Our target is a polymerase beta nucleotidyltransferase domain-containing protein from Chloroflexota.

Here is the target sequence: MLENFADFPSAEQLEPLARKFGLRLIVLFGSTARGVMNRESDIDLGVLSEKPLSLVQRRRLWSALSAFFPADVDLTMLDHADPLVSYQVASEGVILFETIPFAWETWKSYAVRRYWDTHKFRESQSAYLTRRAEELRHVALE

And here is the starting minibinder: MDYEELREHAREAMKYSPPEIKPLYQELDRLFAEAARNGASPELDRRIRRTFRAIEEGYARLAR

Backbone model:
Amino acid sequence: MLENFADFPSAEQLEPLARKFGLRLIVLFGSTARGVMNRESDIDLGVLSEKPLSLVQRRRLWSALSAFFPADVDLTMLDHADPLVSYQVASEGVILFETIPFAWETWKSYAVRRYWDTHKFRESQSAYLTRRAEELRHVALE
Amino acid sequence: MDYEELREHAREAMKYSPPEIKPLYQELDRLFAEAARNGASPELDRRIRRTFRAIEEGYARLAR
């Protein structure tokens, strides 16, 4: 097997692009991050921005990122990803760029907590988790 | 690097975490305070990363 990330950009190469678009994280996930590849696999990238990106900015970001990778890029905005997608990224993601130390770990801990809050099964903790989820939903609305 | 932002995040997350996880966020806050006082080091960074991993593993167990 070829070195999985030999043809991928370094964090230093990504930094000017990340600064231009105000990105906090660039994360590889999906089949490529798991090391499962076929010739039709897209490269799944998750990005977290400091501020919401407009549709025009997202298209420009996608175009700029695509130039760095050897296959088609499928871009996921982590700001708006649902809890399941966020948990997938947290569970299997490989960090390519972070704007500050521990930005990746900070986001991962949030993603797994959010998953726990929204997908906790009744059989593991019956009434407590229902009450807990309501309290966390109330705080999240604030 | 501004550790106060990381500390605020840890304290907020601790406030809404289950009892099993709260001590881990307390530890993160203490570690970030140490980094702010004494500067970052490879060993302090390692302790911070291990604490984050414990949080992630703790939530994974609770979600099961």
């Amino acid at each position: 097997m070829l070195e999985n990330f030999a043809d991928f950009p370094s964090a230093e190469q990504l930094e000017p692009l990340a600064r231009k678009f105000g990105l906090r994280l660039i994360v590889l996930f999906g089949s490529t991050a798991r090391g499962v590849m076929n010739r039709e696999s897209d490269i799944d990238l998750g990005v977290l921005s400091e501020k919401p990106l407009s549709l025009v900015q997202r298209r420009r970001l996608w175009s700029a990122l695509s130039a760095f990778f050897p296959a088609d890029v499928d871009l996921t905005m982590l700001d708006h990803a649902d809890p399941l997608v966020s948990y997938q990224v947290a569970s299997e993601g490989v960090i390519l760029f972070e704007t500050i130390p521990f930005a990746w770990e900070t986001w991962k801990s949030y993603a797994v907590r959010r998953y726990w809050d929204t997908h906790k099964f009744r059989e593991s903790q019956s009434a407590y988790l229902t009450r807990r989820a309501e309290e966390l939903r109330h705080v999240a609305l604030e | 690097m501004d550790y106060e932002e990381l500390r605020e995040h840890a304290r907020e997350a601790m406030k809404y975490s289950p009892p099993e996880i709260k001590p881990l966020y307390q530890e993160l806050d203490r570690l970030f305070a140490e980094a702010a006082r004494n500067g970052a080091s490879p060993e302090l960074d390692r302790r911070i990363r291990r604490t984050f991993r414990a949080i992630e593993e703790g939530y994974a167990r609770l979600a099961r």

All structures and outcomes that follow are a model's predictions, plausible but unmeasured.

We begin with A13E/I21A, in the binder's first and second helices, where neither original residue keeps a steady contact with the target. Predicted affinity rises, and this becomes our working design. E13 packs against target Y110 and forms a salt bridge with target R113, while A21 stays out of contact. The binder's N-terminal end also gains packing, though its Y25 loses a hydrogen bond to target S109. The new charge pair is the likeliest explanation, but the edits aren't tested apart.

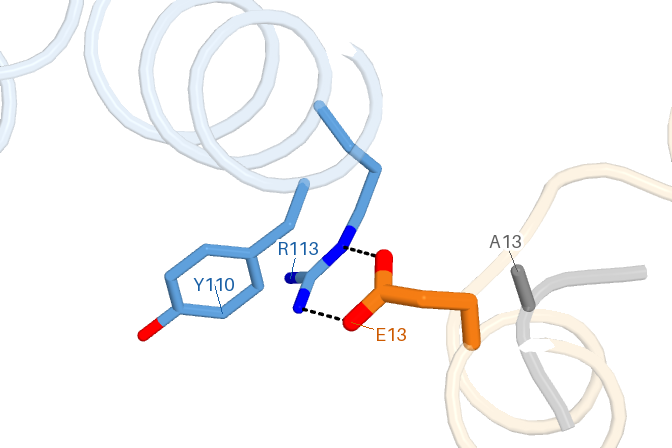
A13E beside target Y110 and R113, with the old side chain gray, the new one orange and target residues blue. Dashes in these pictures mark polar contacts in a single prediction; only those that persist from model to model count as bonds in the text.

Now take E13V/R49Y/Y59V. E13 holds that salt bridge, and in the third helix R49 rests on target F102 and Y59 on target V112, R113 and W116. The modelled interaction gets much weaker. The binder sits differently, with V13 on target T118 and F121, Y49 on target L129, R132 and L136, and V59 on target D82 and L84. Together, the edits probably remove too much of what favors the original site.

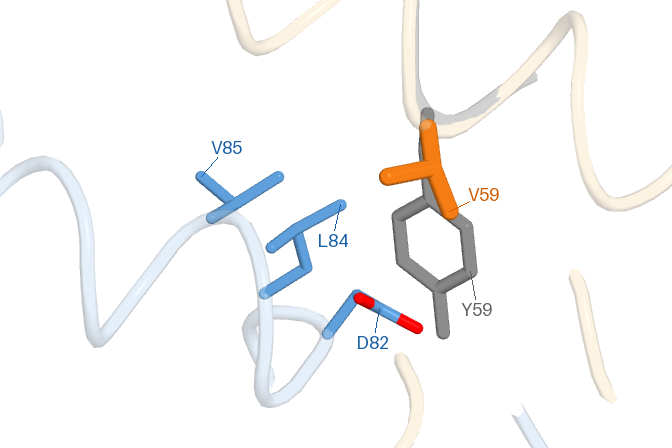
Y59V near target D82, L84 and V85, with the old binder laid onto the new pose.

M1Y changes the binder's first residue, which lies against target R24, I100 and A103. Predicted affinity hardly moves, so methionine stays. The tyrosine meets target I100 and P101, and binder L6 also reaches I100, which looks like an even trade.

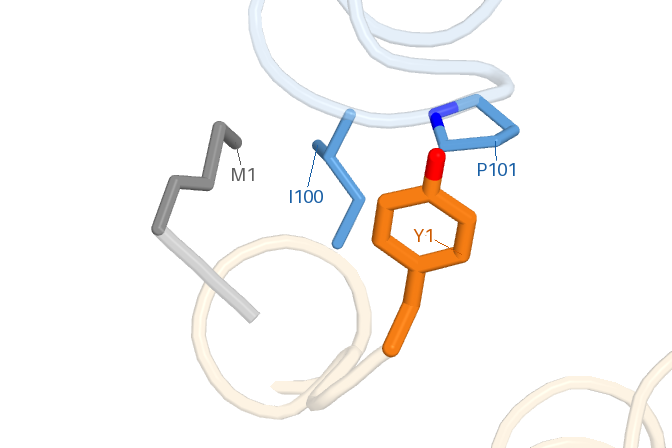
M1Y near target I100 and P101, with the old binder laid onto the new pose.

What about E13F/Y16M/Y25N? E13 contacts target Y110 and R113, Y16 leans on that same arginine, and Y25 grazes it and target S109. Predicted affinity falls sharply. Yet there are new contacts: F13 with target T106, S109, Y110 and R113, M16 with target Y110 and R114, and hydrogen bonds from binder N25 and S17 to R113. These apparently can't make up for the lost salt bridge and the binder's C-terminal end losing contacts with target W116 and H119.

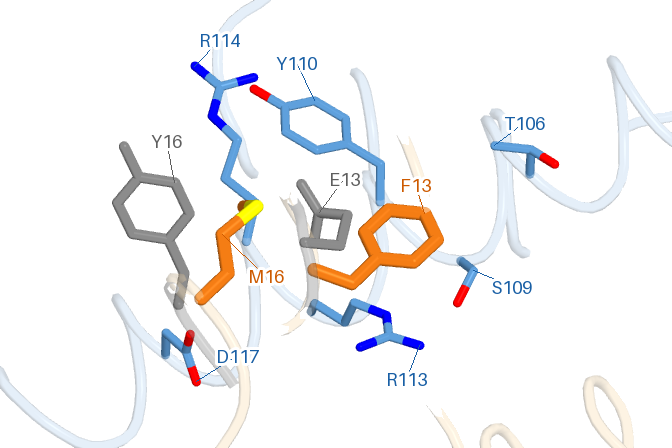
E13F/Y16M among target T106, S109, Y110, R113, R114 and D117.

In the second helix, F32M replaces a ring that sits against target F102. The modelled interaction is about as strong as before, and we keep F32. Methionine only brushes target F102 and T106, while binder L6 gains packing on target I100, perhaps compensating.

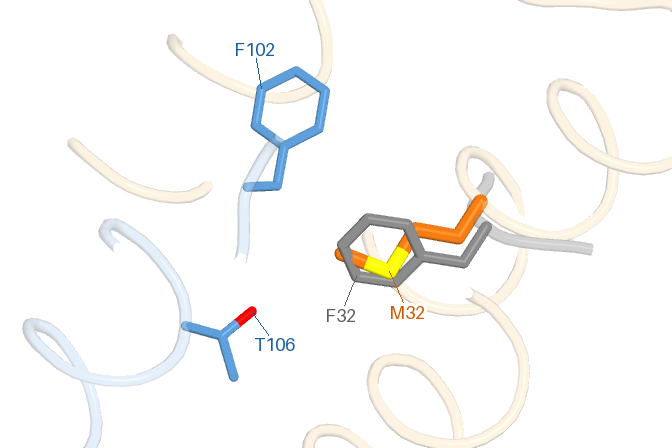
F32M beside target F102 and T106.

Our next variant is Q26L/A40S/L62R. Of the residues replaced, only L62 steadily touches the target, at W116. Predicted affinity holds level, and the edits are dropped. L26 and S40 remain out of contact, and R62 still lies on W116, plausibly using the hydrocarbon part of its side chain as leucine does.

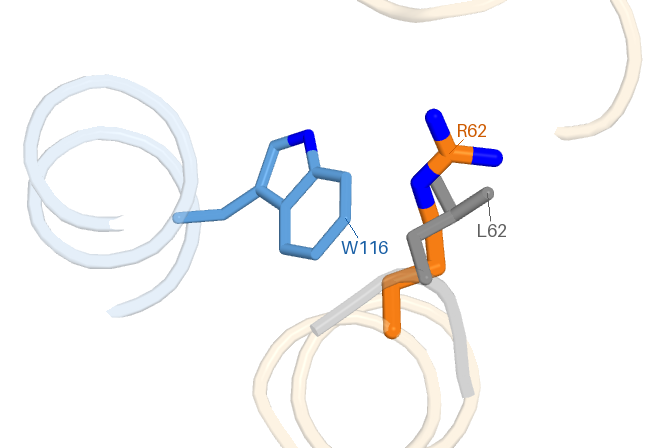
L62R beside target W116.

Y3L/F32L/Y59F edits an aromatic residue in each helix: Y3 on target I100, F32 on target F102, and Y59 on target V112, R113 and W116. Here the modelled interaction becomes far weaker. The binder can't be placed reliably, so we have no contacts to read. The lost rings, the missing hydroxyl at 59, or both could be responsible.

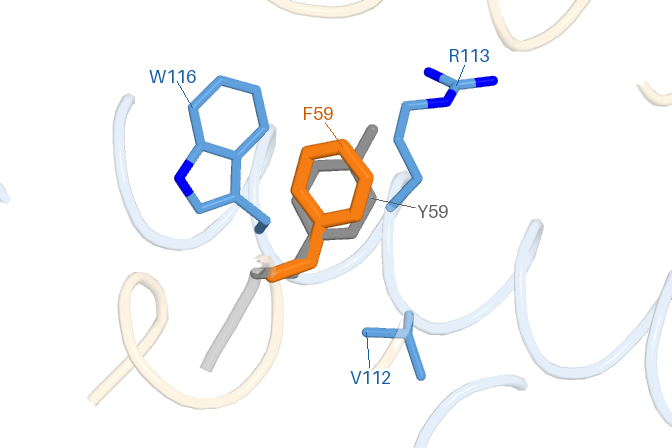
Y59F near target V112, R113 and W116, with the variant laid onto the earlier design's pose.

Consider E56F, in the third helix, where the glutamate lies close to target E105. Predicted affinity rises, and F56 joins the working design. The ring packs along target E105, K108 and S109. Binder A63 also reaches target Y115, while binder F52 leaves S109. The edit likely both removes a repulsion between negative charges and covers the hydrocarbon stems of charged target side chains.

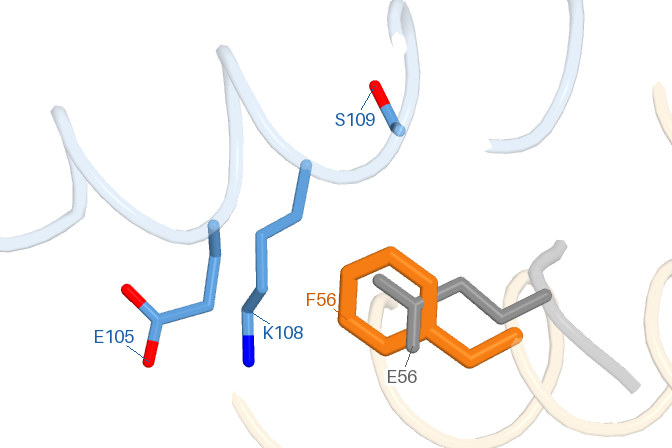
E56F beside target E105, K108 and S109.

With L62F, we put a ring in place of the leucine lying on target W116. There is no real change in predicted affinity, so leucine remains. F62 only skims W116, binder P18 loses its contact there, and binder A63 comes off target Y115. The contacts don't explain why these losses cost so little.

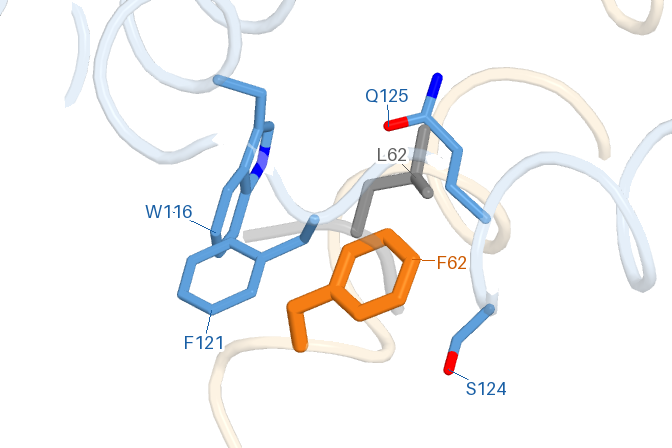
L62F near target W116, F121, S124 and Q125, with the old binder laid onto the new pose.

Then comes D29E/R50E/A63L. D29 and R50 have no lasting target partner, while A63 touches target Y115 and hydrogen-bonds through its backbone to target H119. The modelled interaction gets stronger, and we carry all three edits forward. L63 nestles among target Y87, Y115, W116 and H119; binder L6 also gains target F102, and binder F56 gains target V112. A larger hydrophobic side chain probably suits this aromatic patch. Binder E29 and E50 make no steady contact, but we can't exclude an effect of their charge.

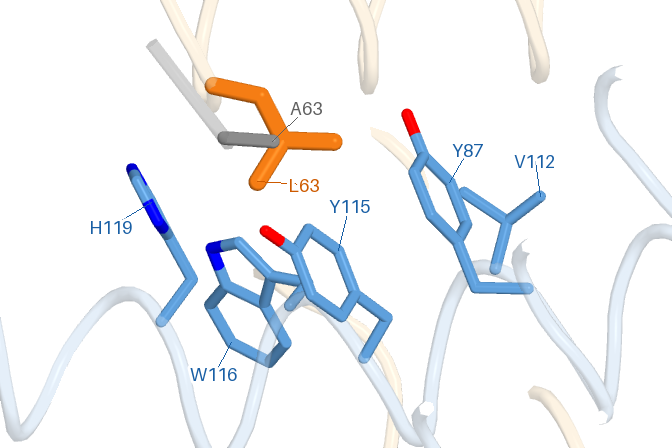
A63L among target Y87, V112, Y115, W116 and H119.

Y59R exchanges the tyrosine lying across target V112, R113 and W116 for arginine. Predicted affinity falls steeply, and no dependable pose emerges. Presumably the ring's packing is missed, and a positive charge beside target R113 may add repulsion.

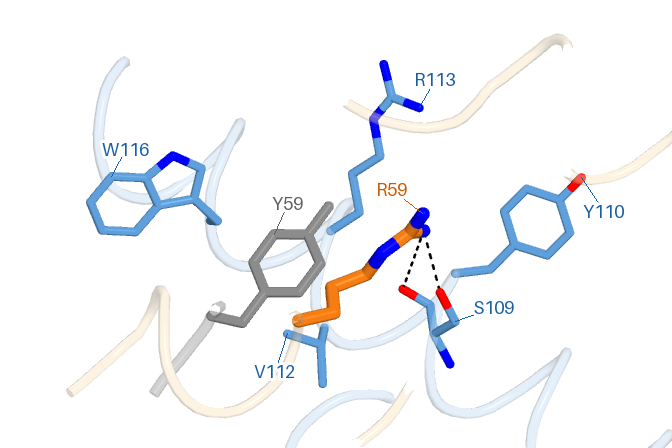
Y59R with target S109, Y110, V112, R113 and W116.

Let's turn to E13K/Y16Q/F56V. E13 and Y16 both engage target R113, with E13 also on target Y110, and F56 covers target E105, K108, S109 and V112. The result is a much weaker modelled interaction, with the binder's position uncertain. Reversing the charge opposite R113 and removing two rings could each hurt, and this variant can't separate them.

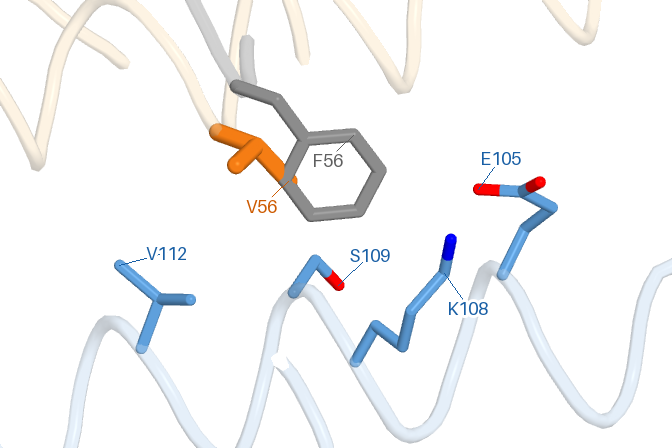
F56V with target E105, K108, S109 and V112.

Y25K/Y59H replaces two tyrosines, the first resting on target S109 and the second on target V112, R113 and W116. Predicted affinity falls a long way. K25 makes only glancing contact with S109 and R113, H59 keeps V112 and W116 but loses R113, and binder L6 slips off target F102. Thinner packing and a lysine near the target's arginine are both possible causes.

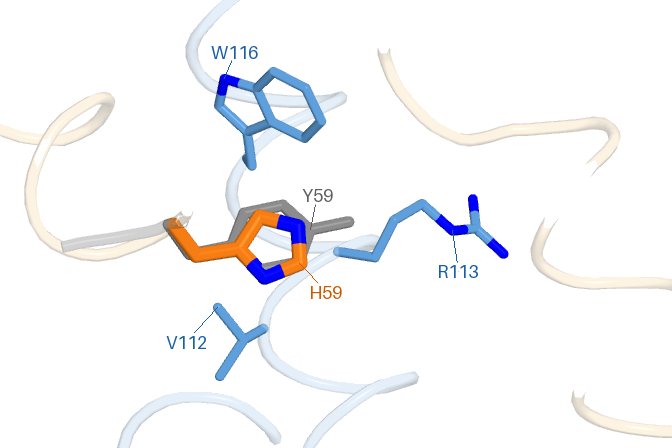
Y59H near target V112, R113 and W116, with the old binder laid onto the new pose.

Early in the third helix, D45T alters a residue that packs against target F102. The modelled interaction is essentially unchanged, and we stay with aspartate. Threonine makes the same contact, suggesting that it doesn't depend on a negative charge.

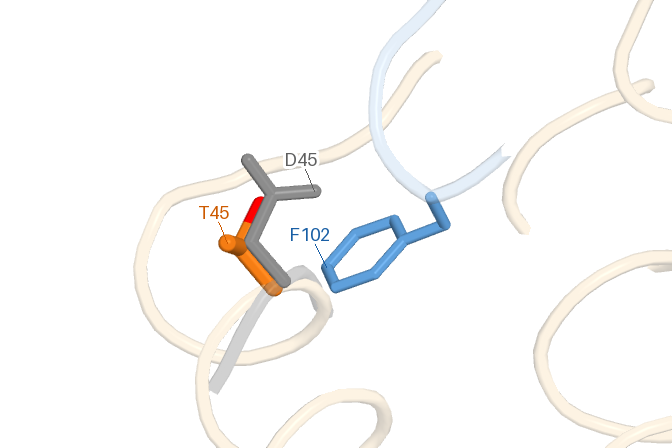
D45T beside target F102.

Now we try Y59H alone, again replacing the tyrosine on target V112, R113 and W116. Predicted affinity falls, though less than with Y25K alongside, so that edit probably adds its own cost. Histidine keeps the tyrosine's partners, but binder Y3 and Y25 lose target I100 and S109, and binder F56 trades target E105 for A90 and S91. The smaller, more polar ring may seat the binder less well.

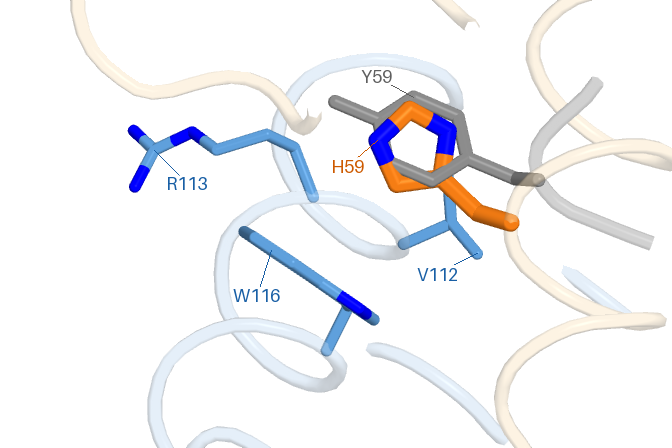
Y59H beside target V112, R113 and W116.

Y16F takes the hydroxyl off the ring that leans on target R113. Predicted affinity stays about where it is, and we retain tyrosine. Phenylalanine rests on the same arginine, so the ring seems sufficient here.

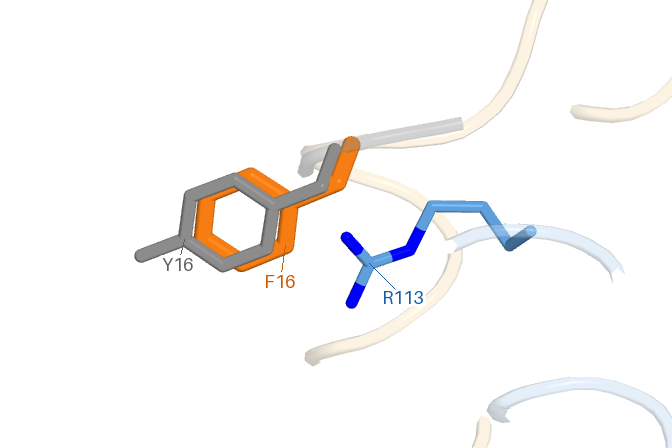
Y16F beside target R113.

We return to F32M, removing the ring on target F102 from a working design that now includes F56 and L63. This time the modelled interaction gets weaker. M32 has no steady contact, and binder M1, Y3 and Y25 lose target R24, I100 and S109 respectively, although binder F52 and F56 gain some packing. Methionine engages F102 poorly in both settings, and whether that matters appears to depend on how the remaining interface adjusts.

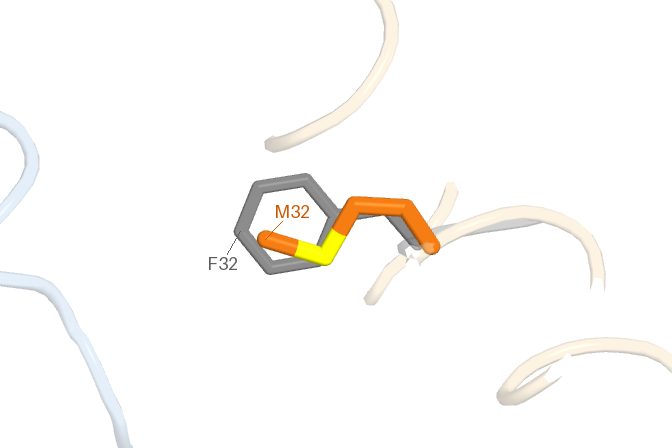
F32M, with the old binder laid onto the new pose and no target residue close enough to draw.

D45L/F52M/F56M runs along the third helix. D45 touches target F102, F52 spans target F102, E105 and T106, and F56 covers target E105, K108, S109 and V112. We see a large fall in predicted affinity, without a trustworthy pose. Flexible methionines may be poor substitutes for flat rings, though D45L could share the blame.

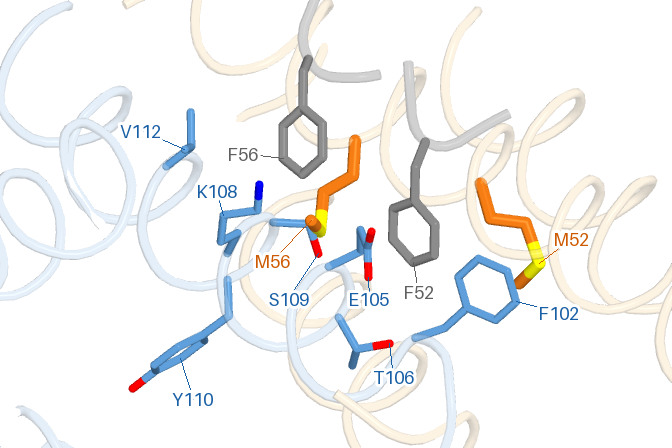
F52M/F56M near target F102, E105, T106, K108, S109 and V112, with the variant laid onto the earlier design's pose.

The best design overall therefore carries A13E/I21A/D29E/R50E/E56F/A63L, and its predicted affinity is far above the starting design's.

Here is its sequence: MDYEELREHAREEMKYSPPEAKPLYQELERLFAEAARNGASPELDRRIRETFRAIFEGYARLLR

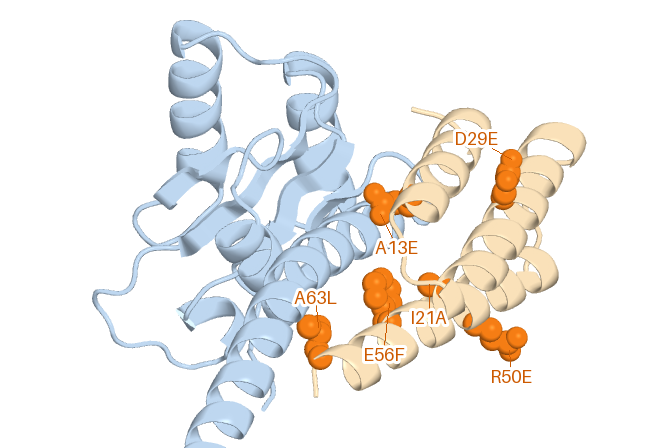
The whole final complex, with the target pale blue, the binder pale orange and side chains that differ from the start as orange spheres.

So what does this target want from a binder? The predictions favor a strip of large, mostly hydrophobic side chains along the binder's third helix: F52 by target F102 and T106, F56 over target E105 and K108, Y59 across target V112, R113 and W116, and L63 in the aromatic patch around target Y115. From the first helix, they favor a glutamate at 13 paired with target R113, with a ring at 16 beside it. The evidence is cleanest for positions 56 and 59 and for keeping phenylalanine at 32, where single edits change the outcome.

Binder positions 1, 45 and 62 each accept an alternative with little predicted effect. What the predictions discourage is an acid facing target E105, replacing Y59, stripping several rings from the interface at once and, more tentatively, putting positive charge next to target R113.